Target, a YecA family protein from Croceibacterium xixiisoli (possibly one domain of it): MRIESDDSADLDFVLSALMTGAISLGEMRLWCDHAIAVLDDPPEWLLELADFDGPAAEAYTVVGFAPHGYNGSKAALAGIAVERGRVIDETFQSREAALEALRRHPDVAARFWTAFPFA

Starting binder, a nanobody: EVQLVESGGGLVQAGGSLGLSCSASGLTVGNYAMGWYRQAPGKQREFVARIIWTGVTRYADTVKGRFTISRDNAKNTVYLQMNSLKPEDTAVYYCSSDNVDDKRYWGQGTLVTVSS

Co-folded model of the target and the binder:
Amino acid sequence: MRIESDDSADLDFVLSALMTGAISLGEMRLWCDHAIAVLDDPPEWLLELADFDGPAAEAYTVVGFAPHGYNGSKAALAGIAVERGRVIDETFQSREAALEALRRHPDVAARFWTAFPFA
Amino acid sequence: EVQLVESGGGLVQAGGSLGLSCSASGLTVGNYAMGWYRQAPGKQREFVARIIWTGVTRYADTVKGRFTISRDNAKNTVYLQMNSLKPEDTAVYYCSSDNVDDKRYWGQGTLVTVSS
């Protein structure tokens, strides 16, 4: 699981999914619960993130570093949000454009359902 | 509508034991995560125990080895067995639920008082 400050692609994907609307805070917390269960020595920020209950953007403050390494389409994540009946920020792209991005990037959908099988 | 109802609180002497129950409606206990939190007077609410959809449990260091969280999916109920109780365990205990919503769900709380 890639969640370290120098190797954070899995965390970056999760927080990108949160910020695009593809997952809820509850789903982020459930992902954290799974991460804690499989890691030998889960970092303190992960324990705090598993209990986080504030605005989505403030999750980055809890983490304490800028995650990186997810280079896939964030518009495709917004497309997942649209398919799930969730609200997206349309200043980035329309709902229609988000769905089109999702159709172009089936790898994002596969990664999403691997990361969030409970969703 | 999601409802979580705690019961089992009361007065107990130090070294004693007490079992708490949390009856849930409007959600399925085994599908997501359930937890226990507590709040002593004048303090912030703190994490006590959590059980996730896989059945894996996690505890605060202050209660590890003394408290046990469990669930009964048939009764849609979560339990907290508290052993070797100390006066510092005195608090209102809250059941919580995380599901696929942004909103966390809380019960009304049940008071546990541990006398020395």

The site is mostly helical, running from target L25 to D51, with loop residues S24, P42, D53, R86 and F118 alongside. Numbering is sequential, without an antibody scheme. All structures and binding changes here are computed, not measured in the lab.

## Mutant 1

Q: What does D98S+N99D+V100I do in CDR3? Binder D98 forms a salt bridge with target R29, N99 grazes G26, E27 and L30, and V100 contacts S24 and E27.

A: The predicted effect is strongly negative, and no reliable pose emerges. Losing the bridge while adding an acid near target E27 may be responsible.

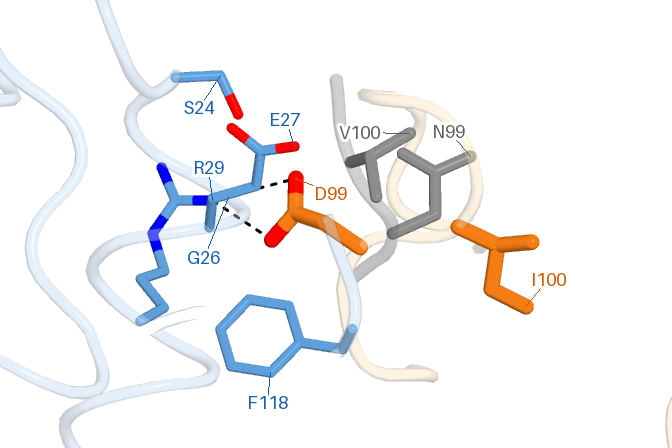
N99D+V100I near target S24, E27 and R29, with old side chains gray, new ones orange and target residues blue. Dashes in these pictures mark polar contacts in a single prediction; a bond that most other predictions lack is treated as absent in the text.

## Mutant 2

Q: How does R50S+D102L fare? Binder R50 pairs with target D33, while D102 pairs with R86 and hydrogen-bonds to the L25 backbone.

A: The modelled interface deteriorates sharply, leaving the binder's placement uncertain. Neither replacement can form a salt bridge, a likely cause.

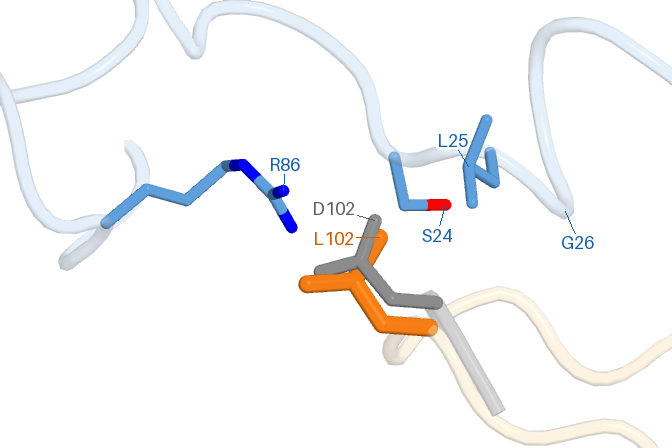
D102L beside target S24, L25 and R86.

## Mutant 3

Q: In CDR2, W53 rests against target F118. What happens with W53Y?

A: This is expected to enhance affinity, and the mutant becomes the parent sequence. Tyrosine keeps F118, adds target L30 and H34, and hydrogen-bonds to H34. Its smaller, hydroxyl-bearing ring seems to suit this partly polar patch, although binder V100 and D101 lose some contact.

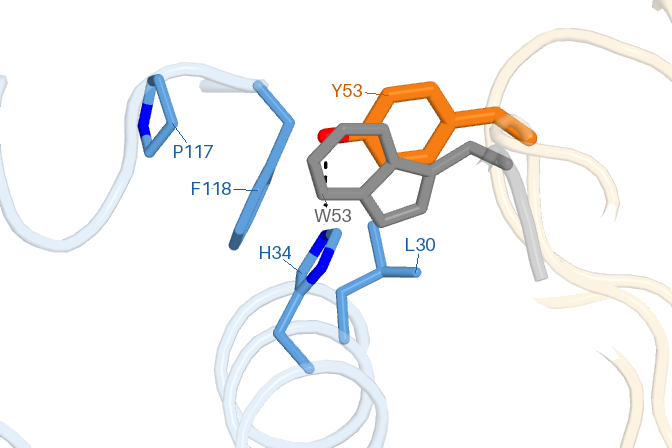
W53Y among target L30, H34 and F118.

## Mutant 4

Q: Binder V56 now only brushes target A37, and V100 brushes S24 and R86. What about V56F+V100L?

A: The modelled interface improves, and both substitutions are carried forward. F56 lies against target I36 and A37, while L100 meets E27 and F118 and makes a backbone hydrogen bond to S24. The larger side chains probably bury more surface, though their contributions cannot be separated.

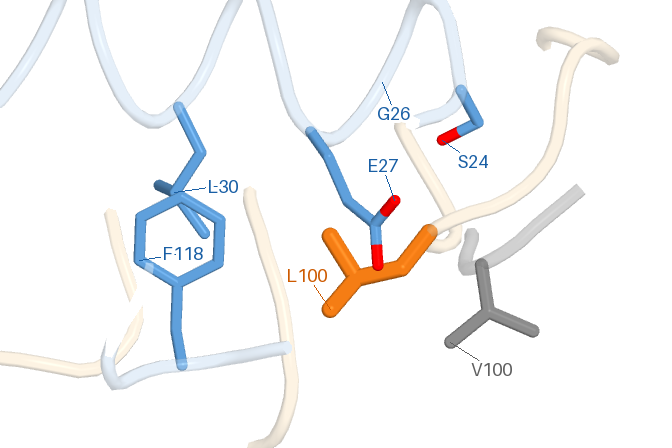
V100L near target S24, E27 and F118.

## Mutant 5

Q: What follows from R50H+I52V, where binder R50 bridges to target D33 and I52 touches L30 and D33?

A: Affinity is expected to fall steeply, and no dependable pose is found. Histidine is shorter than arginine and mostly neutral, and valine offers less packing surface, so either could contribute.

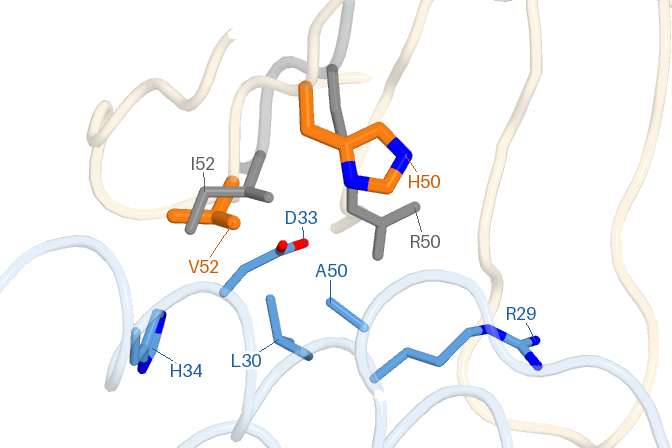
R50H+I52V near target L30 and D33.

## Mutant 6

Q: How about I52F+F56W+R58Y? Binder I52 touches target L30 and D33, F56 covers I36 and A37, and R58 pairs with D33.

A: The predicted effect is heavily negative, with no trustworthy placement. The bulkier rings may crowd the helix, and tyrosine cannot supply arginine's charge.

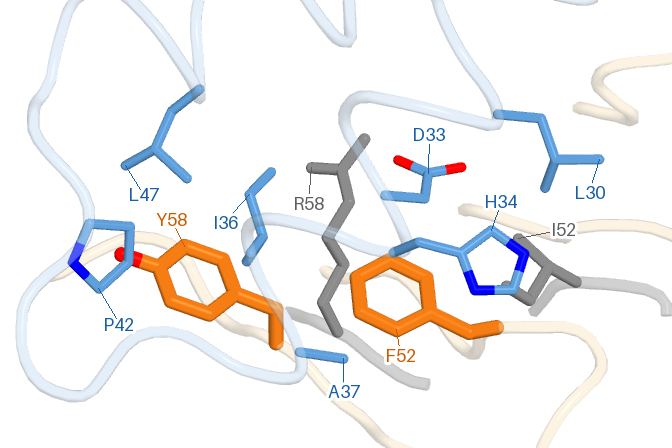
I52F+R58Y near target L30, D33 and I36.

## Mutant 7

Q: What does R50I do alone, at the binder arginine paired with target D33?

A: The modelled interface deteriorates greatly. Isoleucine scarcely reaches D33. This isolates position 50 and suggests that it needs a long, positive side chain, consistent with the serine and histidine mutants.

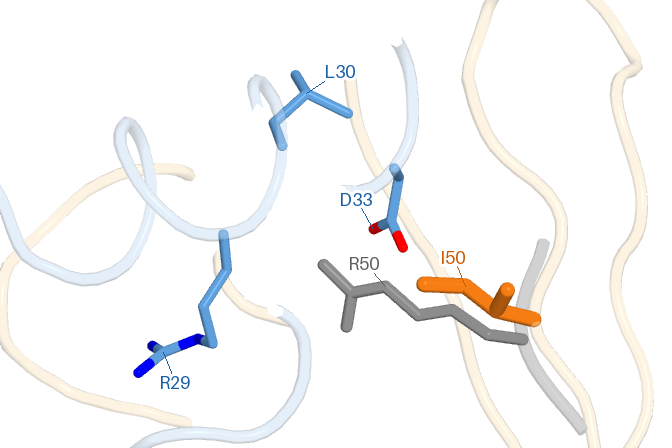
R50I beside target R29, L30 and D33.

## Mutant 8

Q: Binder Y53 hydrogen-bonds to target H34, D101 skims S24 and G26, and D102 engages L25 and R86. What comes of Y53F+D101T+D102M?

A: It is expected to reduce affinity greatly, and the pose is unresolved. Losing the tyrosine hydroxyl or the acid facing R86 could explain this.

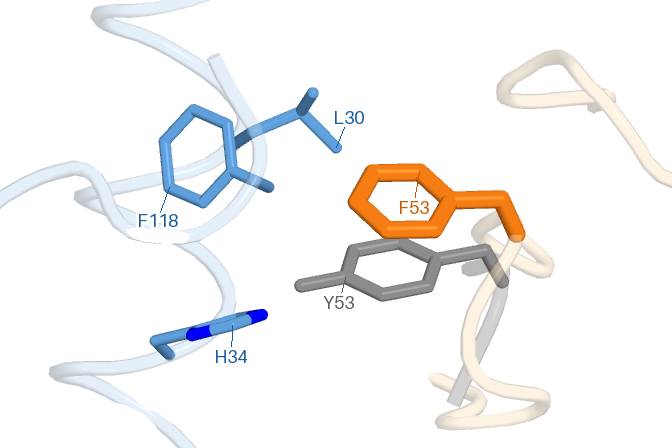
Y53F among target L30, H34 and F118.

## Mutant 9

Q: What is the effect of D98E+L100K+R104E? Binder D98 pairs with target R29, L100 contacts S24, E27 and F118, and R104 bridges to D51 while lying against the like-charged R29.

A: The predicted effect is strongly negative, without a credible pose. E104 would plausibly repel target D51, and a charged lysine may suit F118 poorly.

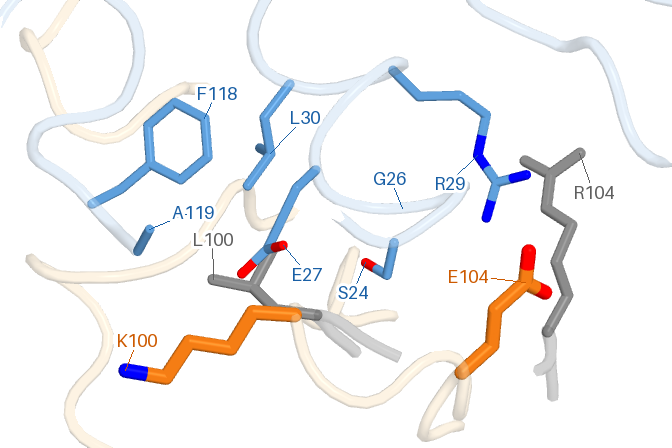
L100K+R104E near target E27, R29 and F118.

## Mutant 10

Q: In CDR1, neither G30 nor N31 steadily touches the target. What does G30S+N31P do?

A: The modelled interface improves, giving a new parent sequence. Both positions remain out of contact, but binder R104 gains a hydrogen bond to the target D51 backbone. Replacing glycine and introducing proline may stiffen the loop, an indirect effect that the contacts cannot confirm.

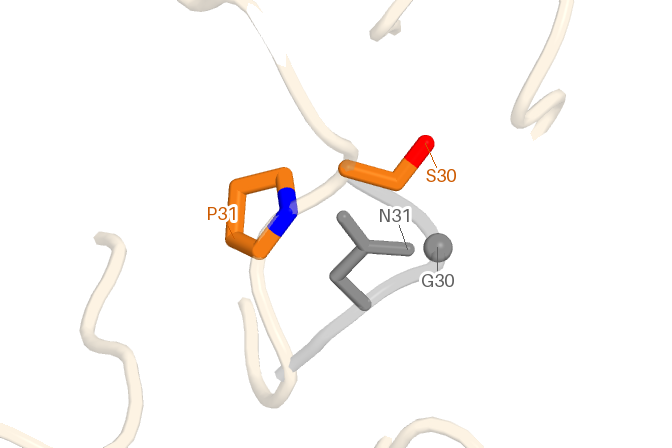
G30S+N31P, with the old binder laid onto the new pose and no target residue close enough to draw.

## Mutant 11

Q: Binder V29 has no lasting target contact, and N99 grazes target G26. How does V29I+N99G fare?

A: The predicted effect is negative. I29 stays clear of the target and G99 still grazes G26, so the contacts offer no explanation.

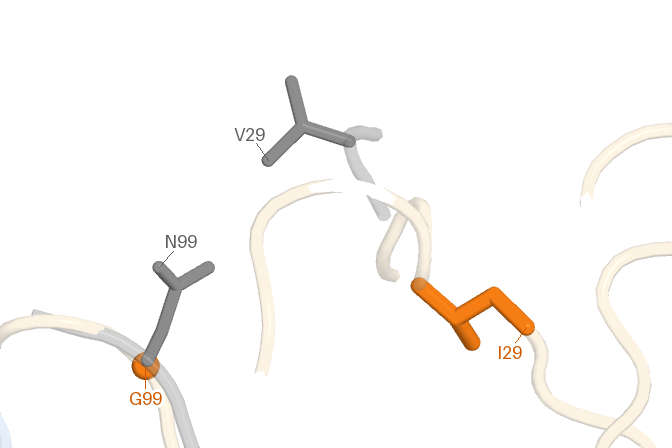
V29I+N99G, with no target residue close enough to draw.

## Mutant 12

Q: What happens with Y53N+F56V+R58Y? Binder Y53 touches target L30, H34 and F118, F56 covers I36 and A37, and R58 pairs with D33.

A: The modelled interface deteriorates markedly. N53 loses steady contact, V56 keeps only A37, and Y58 trades the salt bridge for a hydrogen bond to D33. Reduced packing and lost charge probably add up.

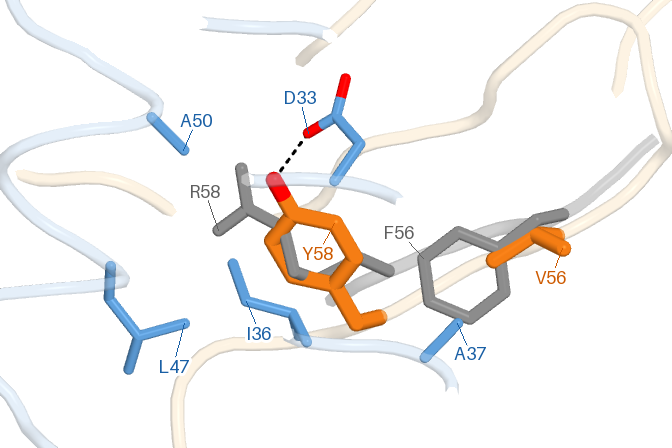
F56V+R58Y near target D33, I36 and A37.

## Mutant 13

Q: And Y53L+L100V+R104G? Binder Y53 and L100 both touch target F118, while R104 engages R29 and D51.

A: A large loss of affinity is predicted, and the binder has no reliable position. Every side chain shrinks, plausibly thinning the packing around F118 as well as removing the bridge to D51.

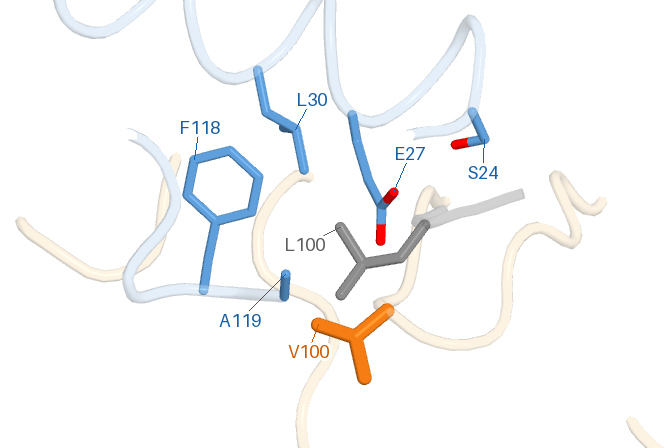
L100V near target S24, E27 and F118.

## Mutant 14

Q: Binder D98 forms a salt bridge with target R29. What does D98T do alone?

A: The predicted effect is strongly negative. Threonine hardly meets R29, binder R104 loses its packing there, and D101 loses a hydrogen bond to target S24. Aspartate may help seat CDR3 by offsetting the neighbouring arginines. The earlier glutamate kept that charge but came with other substitutions.

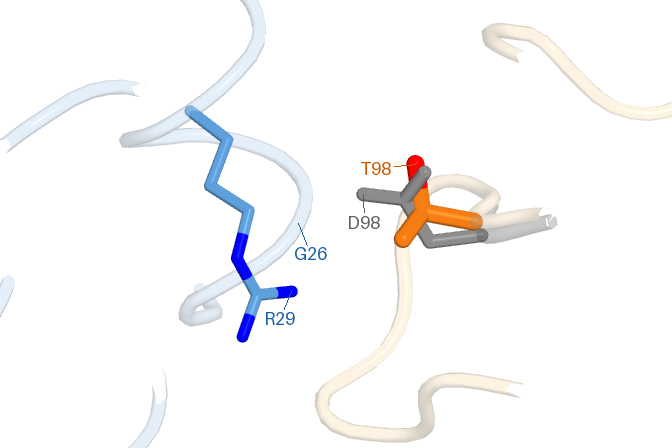
D98T beside target G26 and R29.

## Mutant 15

Q: What about F56I+N99G, where binder F56 covers target I36 and A37 and N99 skims G26?

A: This is expected to reduce affinity. I56 keeps only A37, binder Y53 loses target H34, and L100 loses F118. The ring may steady the wider interface, but N99G could share the responsibility.

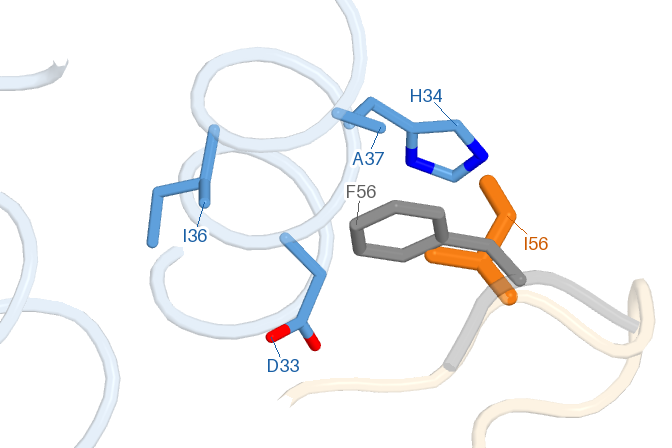
F56I near target I36 and A37.

## Mutant 16

Q: How does V29I+N99G+K103E fare? Binder V29 and K103 lack steady target contacts, and N99 grazes target G26.

A: The modelled interface improves, and all three substitutions are kept. I29 and E103 make no steady contact, while G99 brushes G26 and E27. Binder R50 gains target A50 and D51 but packs less on D33, and I52 and Y53 leave L30. Comparison with mutant 11 credits K103E in this background, perhaps through loop shape, since it has no direct partner.

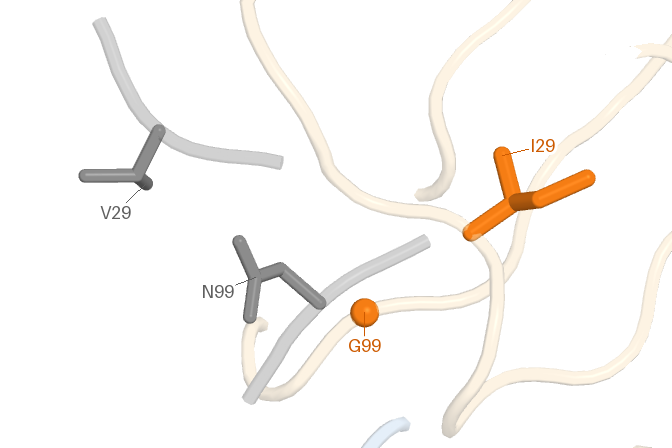
V29I+N99G, with no target residue near enough to draw.

## What the target favors

Mutant 16 is the best design overall, with a confidently modelled interface that is predicted to be far better than the starting one.

Final sequence: EVQLVESGGGLVQAGGSLGLSCSASGLTISPYAMGWYRQAPGKQREFVARIIYTGFTRYADTVKGRFTISRDNAKNTVYLQMNSLKPEDTAVYYCSSDGLDDERYWGQGTLVTVSS

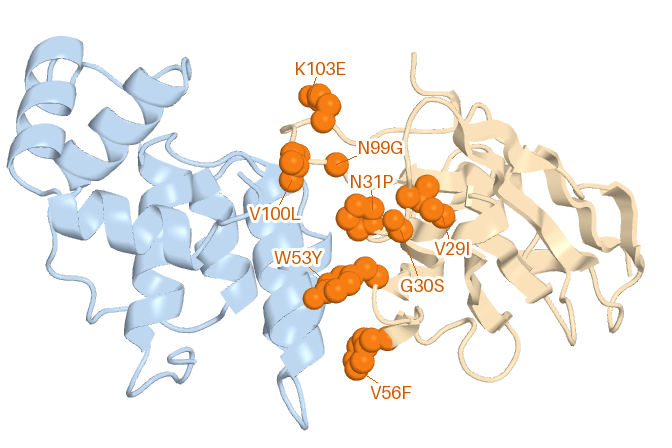
The whole final complex, with the target pale blue, the binder pale orange and side chains that differ from the start as orange spheres.

The predictions favor arginines facing the target's acids. In the final model, binder R50 pairs with D33 and D51, R104 with D51, and R58 now with E44, while framework Y37 hydrogen-bonds to D51. They also favor aspartate at binder 102, facing target R86, and at 98. D98 ends up near target D33 without its R29 bridge, so its role is less certain.

For packing, they favor binder I52 against target D33, I36 and A37, tyrosine at 53 against H34, phenylalanine at 56 against I36, P42 and L47, and leucine at 100 against E27 and F118. Substitutions outside the contact surface can help too.

The clearest things to avoid are losing the charge at binder 50 or 98, each tested alone. Replacing R58, D102 or R104, or shrinking Y53, F56 or L100, is also disfavored, though that evidence comes from combined substitutions.